Mutating a nanobody against an alphaproteobacterial toxin

The target was a toxin from Alphaproteobacteria, possibly a single domain of it: MRRLDFARAALADLDAIYRHSLTEFGEAQADHYAGMIDAAFQLLAEFPEAGVLVPDRVDGLRRRNVGAHAILYQALTNRVRIVRLLHQRMDPNRHL

The starting binder was a nanobody (VHH): EVQLVESGGGLVQAGGSLRLSCVASGIDVETSRIAWYRQPPGNERDWVATIFVISTKYADSVKGRFTVSRDNAKNTLYLQMNSLEPEDTATYYCWDYENKIWGQGTLVTVSS

The predicted pose of the binder on its target:
Amino acid sequence: MRRLDFARAALADLDAIYRHSLTEFGEAQADHYAGMIDAAFQLLAEFPEAGVLVPDRVDGLRRRNVGAHAILYQALTNRVRIVRLLHQRMDPNRHL
Amino acid sequence: EVQLVESGGGLVQAGGSLRLSCVASGIDVETSRIAWYRQPPGNERDWVATIFVISTKYADSVKGRFTVSRDNAKNTLYLQMNSLEPEDTATYYCWDYENKIWGQGTLVTVSS
Repeated sequence: MRRLDFARAALADLDAIYRHSLTEFGEAQADHYAGMIDAAFQLLAEFPEAGVLVPDRVDGLRRRNVGAHAILYQALTNRVRIVRLLHQRMDPNRHL
Repeated sequence: EVQLVESGGGLVQAGGSLRLSCVASGIDVETSRIAWYRQPPGNERDWVATIFVISTKYADSVKGRFTVSRDNAKNTLYLQMNSLEPEDTATYYCWDYENKIWGQGTLVTVSS
């Protein structure tokens, strides 16, 4: 199981997702969705190659969907680096 | 070196409230998976709650009464305990999952 590491942009994405979920759906649903995202991070720490490679990149960026969002991450030697969480309709190459 | 230091324990009457603090050094509470545990007198440590980034989870026995929060600027985790019952009497500990480090604990006594 590799360590999880978070880019500052990913932390900002997570905060925005939680606040949006809270505003639109209330605390119970926001907490449930936050738990889904946490479980996806644990899955990636255990299985770093579970996400698919993002095309047209040389940096090894991978994508794993959770709910309405995509986790963009790198499977590095000793850690999984969470780079962004973007809404699934966003093109990762235009938002990195 | 990773260190967790709990504080805020004391004597409180049933129905009362208390806020515990867990000051961390050597880790960043914003991105760490950290839990509260408690050890009632003469018993094993029981899981109370866990926080990780935006996710929080609670043991059924404390849901609706206890809230975990943090202050990233102070690198501190809090446990707000409301509607306390004598069964909540325990030494409360922080636990860091990644480094497997316990704090030294803070005693909470709830009198009837």

Residues are numbered sequentially along each chain, not by an antibody scheme. The site on the toxin combined strand residues Arg3, Leu4 and Phe6 with a helical surface, where Leu11, Leu14, Tyr18, Ala34 and Phe41 lay among the charged Arg8, Asp15, Asp31 and Asp38. All structures, and all verdicts on whether a mutation helped binding, came from computation rather than experiment. Every mutation was in the nanobody, and each trial was built on and compared with the current lead, initially the starting design.

Trial 1 made F52H in CDR2, where Phe52 packed against the toxin's Leu4, Phe6, Asp38 and Phe41. Predicted binding was greatly reduced, and the mutation was dropped. No reliable complex emerged. Histidine is smaller and more polar than phenylalanine, so on its own it may have left this largely hydrophobic patch poorly covered.

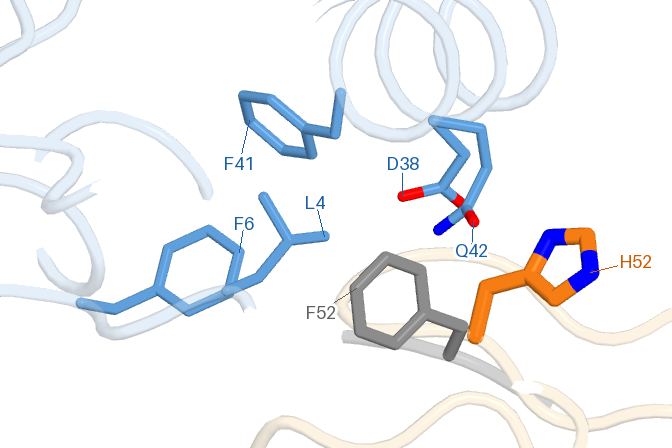
F52H near target Leu4, Phe6, Asp38 and Phe41, with the old side chain gray, the new one orange and target residues blue. In every panel, a dashed line is a polar contact in that particular model; the text goes by what most predictions agree on, which may be fewer bonds.

Trial 2 combined F52H+V53L+E98Q. Next to Phe52, Val53 touched the toxin's Phe6, while Glu98 in CDR3 formed a salt bridge with its Arg3. Predicted binding was improved, and this variant became the current lead. His52 lay against Phe6 and hydrogen bonded to Asp38, Leu53 reached Phe6, Leu14 and Phe41, and Gln98 rested on Arg3 without the salt bridge. Plausibly the longer leucine took over hydrophobic packing that histidine gave up, although neither V53L nor E98Q was tested alone.

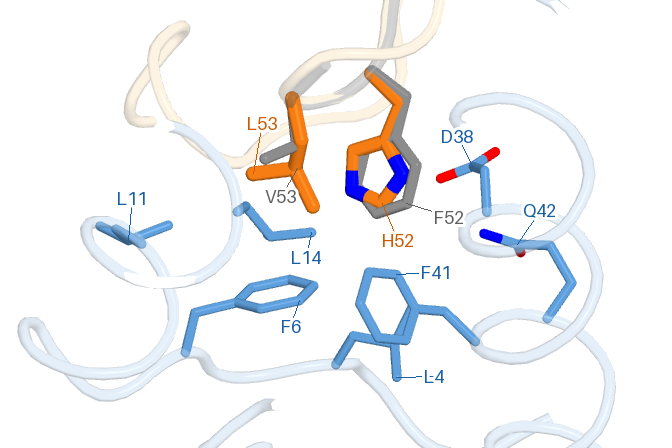
F52H and V53L near target Phe6, Leu14, Asp38 and Phe41.

Trial 3 tested T31L+I54Y+S55W. Thr31 in CDR1 had sat against the toxin's Phe6 and Leu11, Ile54 against Leu14, Tyr18 and Ala34, and Ser55 against Ala34 and Asp38. The variant ranked far lower and could not be placed with confidence. All three replacements were larger, so crowding was a likely cause, but no single one could be blamed.

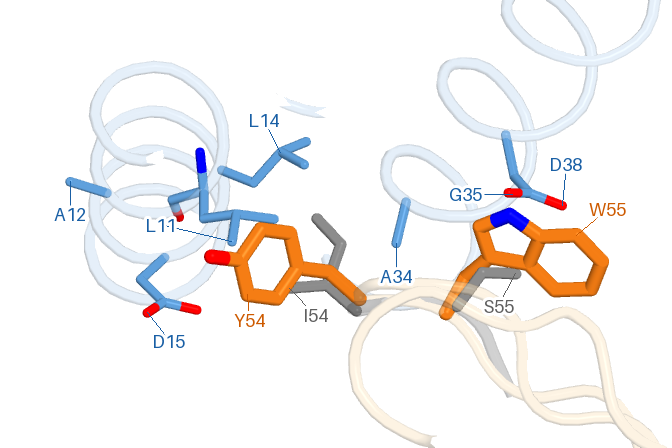
I54Y and S55W laid onto the earlier design's pose, near target Leu14, Asp15, Ala34 and Asp38.

In trial 4, T31H alone replaced the threonine that touched the toxin's Phe6 and Leu11. This was predicted to be strongly deleterious, and the binding mode became uncertain. A broad, polar ring probably suited this small hydrophobic spot poorly.

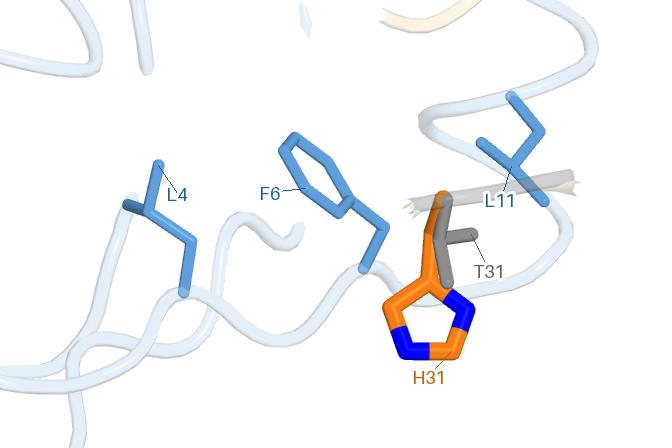
T31H laid onto the earlier design's pose, near target Leu4, Phe6 and Leu11.

Trial 5 paired I54M+N99Y. Ile54 contacted the toxin's Leu14, Tyr18 and Ala34, whereas Asn99 in CDR3 only grazed Arg3. Predicted binding was weaker. Met54 kept Leu14 and Tyr18 but lost Ala34, and Tyr99 found no lasting partner. The flexible methionine may have added little over isoleucine, though the tyrosine could also have been responsible.

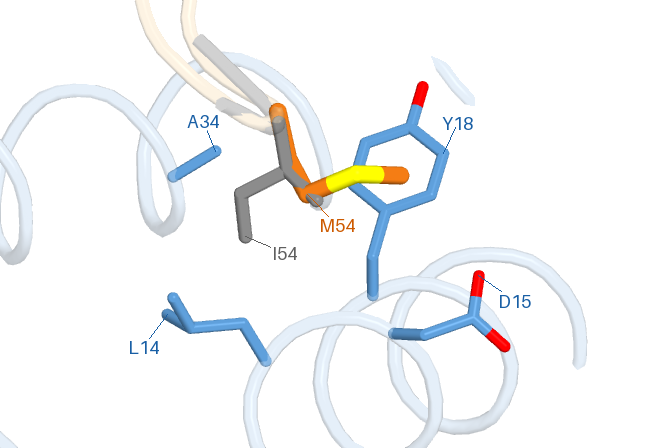
I54M near target Leu14, Asp15, Tyr18 and Ala34.

Trial 6 introduced L53V+Y97F+Q98L. Leu53 had spanned the toxin's Phe6, Leu14 and Phe41, Tyr97 made no consistent contact, and Gln98 lay on Arg3. Predicted binding fell sharply, with no dependable model of the complex. As in trial 1, His52 had valine as its neighbor, which supported the idea that it needed leucine there. The two CDR3 mutations left that reading uncertain.

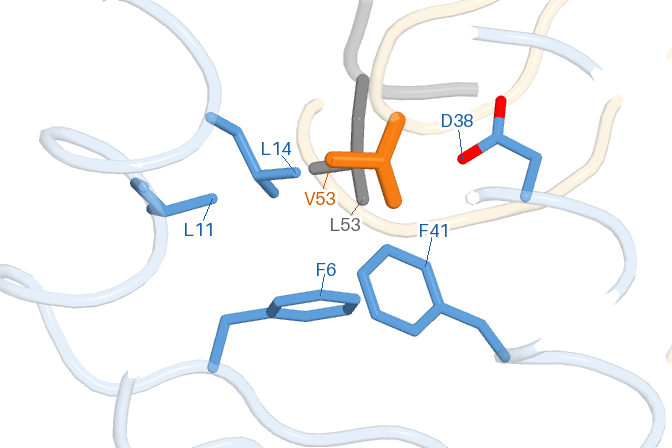
L53V near target Phe6, Leu11, Leu14 and Phe41.

Trial 7 made the single mutation I54H, at the residue facing the toxin's Leu14, Tyr18 and Ala34. The variant ranked higher and took over as the current lead. His54 packed against Leu14, Asp15 and Tyr18. Histidine offers both a flat face for packing and nitrogens for hydrogen bonding, which probably suited a spot where hydrophobic side chains met an acid.

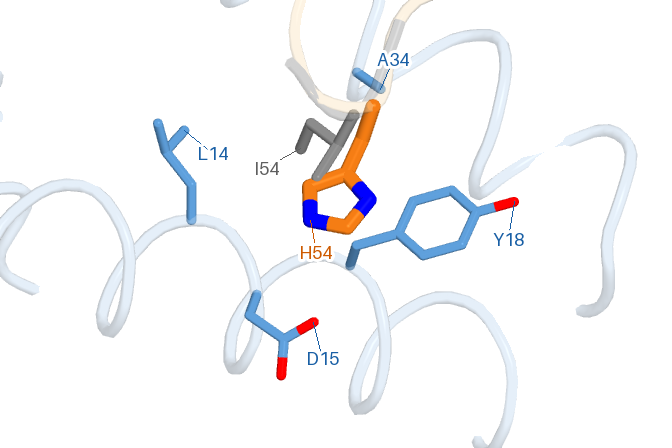
I54H near target Leu14, Asp15, Tyr18 and Ala34.

Trial 8 tried R33L+H54R+S55Q. Arg33 in CDR1 leaned on the toxin's Gln42, His54 on Leu14, Asp15 and Tyr18, and Ser55 on Asp38. Predicted binding was much weaker, and no convincing arrangement was found. Arginine might seem a natural partner for Asp15, but it lacks histidine's compact shape. Lengthening residue 55 or removing Arg33 could equally have caused the loss.

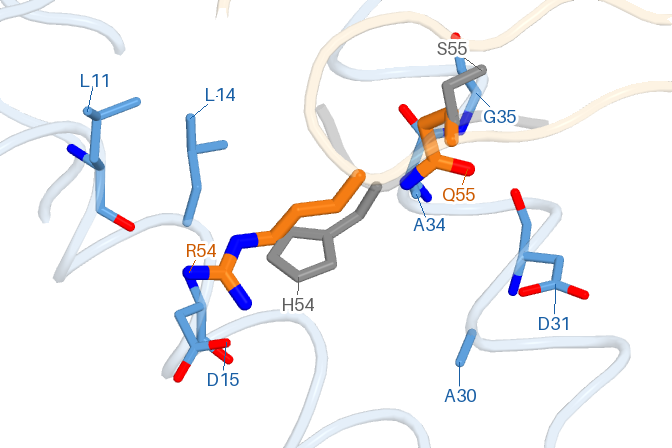
H54R and S55Q laid onto the earlier design's pose, near target Leu14, Asp15, Asp31 and Ala34.

In trial 9, R33L+L53K changed the arginine beside the toxin's Gln42 and the leucine on its Phe6, Leu14 and Phe41. The pair was predicted to be highly deleterious and gave no trustworthy complex. Burying a lysine's charge among hydrophobic residues is usually costly, although R33L may have contributed too.

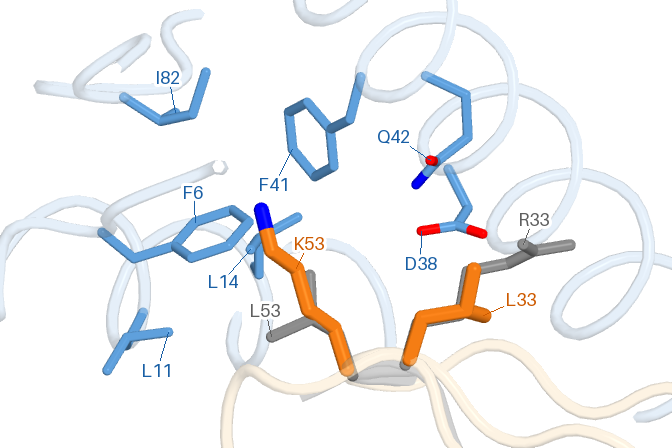
L53K and R33L laid onto the earlier design's pose, near target Phe6, Leu14, Phe41 and Gln42.

Trial 10 made R33E+H54N, replacing the arginine at the toxin's Gln42 and the histidine at Leu14, Asp15 and Tyr18. It ranked far below the current lead, with its placement unresolved. Glu33 might have been repelled by the toxin's Asp38, with which Arg33 had formed a salt bridge in the starting design. Asparagine also offered less packing surface than histidine.

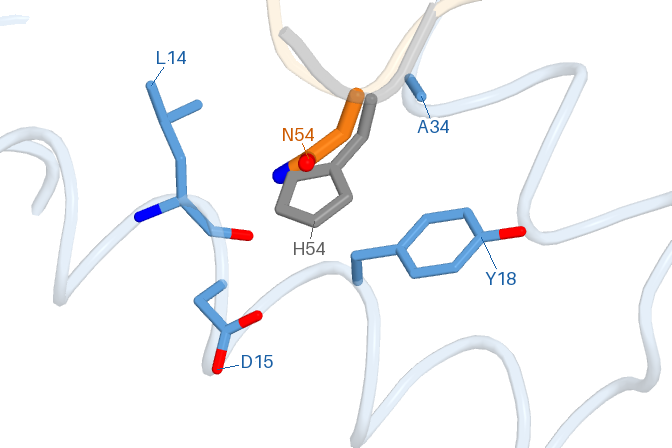
H54N laid onto the earlier design's pose, near target Leu14, Asp15 and Tyr18.

Trial 11 combined E30R+L53R+K57I. Glu30 in CDR1 formed a salt bridge with the toxin's Arg8, Leu53 lay on Phe6, Leu14 and Phe41, and Lys57 only brushed Gly35. Predicted binding was severely reduced, and the model settled on no reliable orientation. Two liabilities were plausible: Arg30 would face a like charge, and Arg53 would bring charge into the hydrophobic patch.

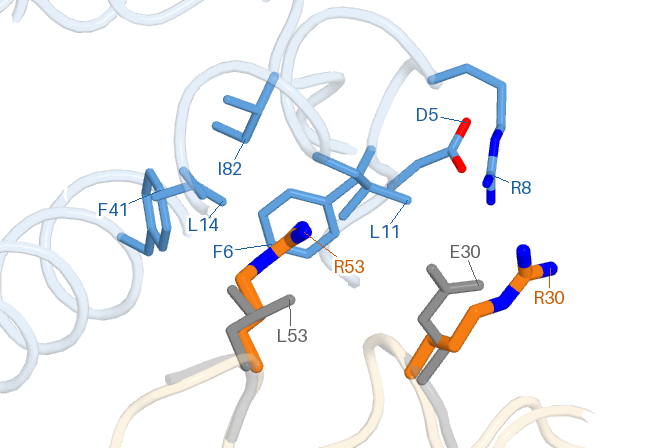
L53R and E30R laid onto the earlier design's pose, near target Phe6, Arg8, Leu14 and Phe41.

Trial 12 tested T56H+N99D, in CDR2 and CDR3 respectively. Neither Thr56 nor Asn99 had a persistent contact with the toxin in the current lead. Predicted binding was stronger, and both mutations were carried forward. His56 hydrogen bonded to the toxin's Asp31, and Asp99 formed a salt bridge with its Arg3. Two idle positions had gained complementary polar partners, which likely explained the improvement, though their separate shares were unknown.

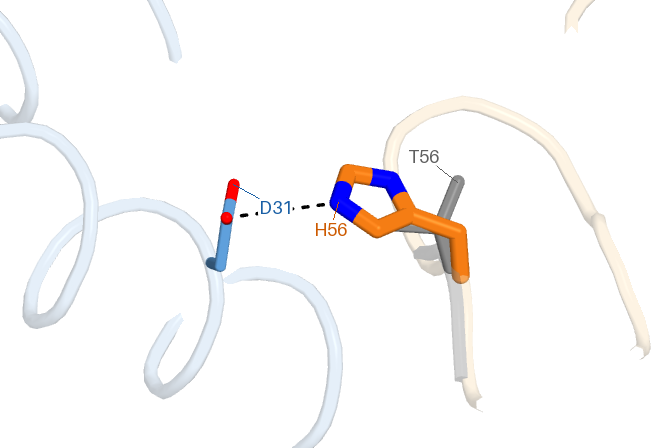
T56H near target Asp31.

Trial 13 made Q98E, restoring the original residue where glutamine rested on the toxin's Arg3. Predicted binding was essentially unchanged, so the current lead kept Gln98. Glu98 made a salt bridge with Arg3 and a hydrogen bond to the backbone of Leu4. With Asp99 already paired to Arg3, another acid may have had little to add after paying the cost of shedding its water.

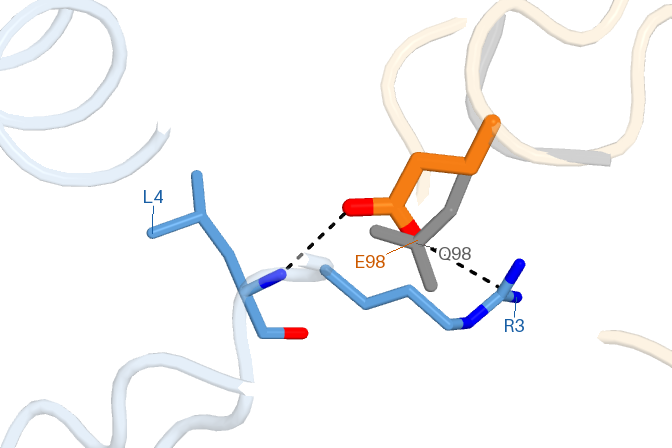
Q98E near target Arg3 and Leu4.

In trial 14, E30D+D99T altered the acids that formed salt bridges with the toxin's Arg8 and Arg3, respectively. The variant ranked lower. Neither Asp30 nor Thr99 held a stable contact. Aspartate kept the charge at position 30 but was probably too short to reach Arg8, while threonine removed the charge at 99. Either loss, or both, could have mattered.

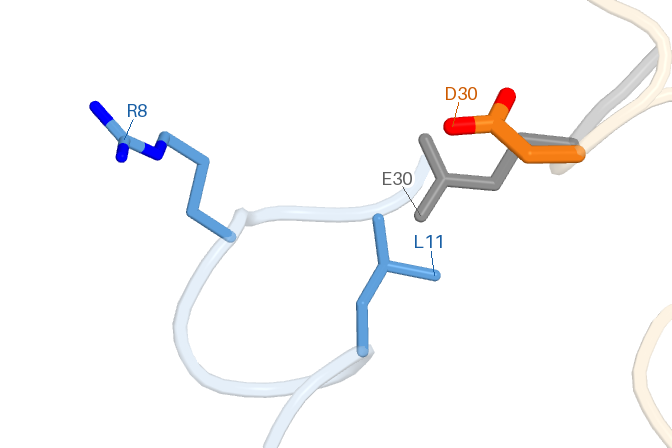
E30D near target Arg8 and Leu11.

Trial 15 made T31I, at the threonine against the toxin's Phe6 and Leu11. The mutation was predicted to be neutral and was not kept. Ile31 touched the same residues, and the nanobody's Leu53 regained a contact with Leu14 that had lapsed in the current lead. Isoleucine shares threonine's branching close to the backbone, which may explain why it fitted where histidine had not.

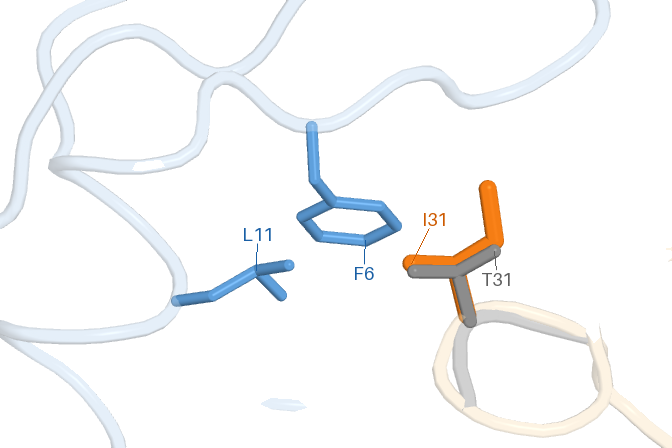
T31I near target Phe6 and Leu11.

Trial 16 applied H52F+H54I+H56T, returning these CDR2 positions to their starting residues. His52, His54 and His56 had been hydrogen bonding to the toxin's Asp38, Asp15 and Asp31, respectively. Predicted binding was far weaker. Phe52 packed on Phe6, Asp38 and Phe41, Ile54 touched Asp15 and Tyr18, and Thr56 made no lasting contact. The nanobody's Arg33 recovered its salt bridge with Asp38, but this apparently did not offset the lost hydrogen bonds, suggesting that the histidines mattered as a group.

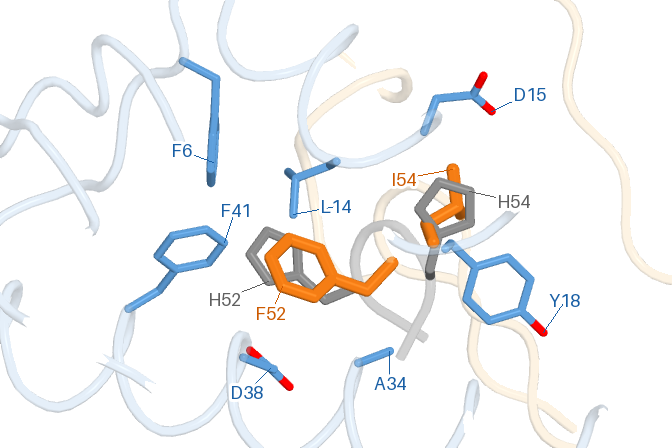
H52F and H54I near target Phe6, Asp15, Tyr18, Asp38 and Phe41.

The best design overall was the one from trial 12, carrying F52H+V53L+I54H+T56H+E98Q+N99D. It ranked far higher than the starting nanobody, and its interface was predicted with confidence.

Its sequence was: EVQLVESGGGLVQAGGSLRLSCVASGIDVETSRIAWYRQPPGNERDWVATIHLHSHKYADSVKGRFTVSRDNAKNTLYLQMNSLEPEDTATYYCWDYQDKIWGQGTLVTVSS

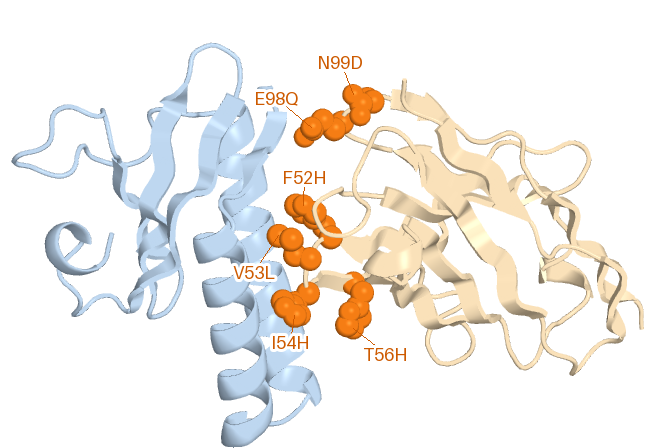
The whole final complex, with the target pale blue, the binder pale orange and side chains that differ from the start as orange spheres.

For this toxin, the predictions favored a CDR2 that combined hydrophobic packing with hydrogen bonds to aspartates. Leucine at nanobody position 53 covered the toxin's Phe6 and Phe41, while histidines at 52, 54 and 56 met Asp38, Asp15 and Asp31. His54 also packed on Leu14 and Tyr18, and it alone was shown to improve predicted binding as a single mutation. His52 was favored only in designs that also had Leu53. Around this core, the predictions favored acids that could reach the toxin's arginines, namely Glu30 for Arg8 and Asp99 for Arg3. Position 98 accepted glutamine or glutamate, and position 31 accepted threonine or isoleucine against Phe6 and Leu11.

The clearest things to avoid were histidine at 31 and His52 without its accompanying mutations. On the less certain evidence of combined mutations, the predictions also disfavored a positive charge at 53, shortening or reversing the charge of Glu30, removing the acid at 99, enlarging Ser55, and replacing Arg33, which rested on the toxin's Gln42.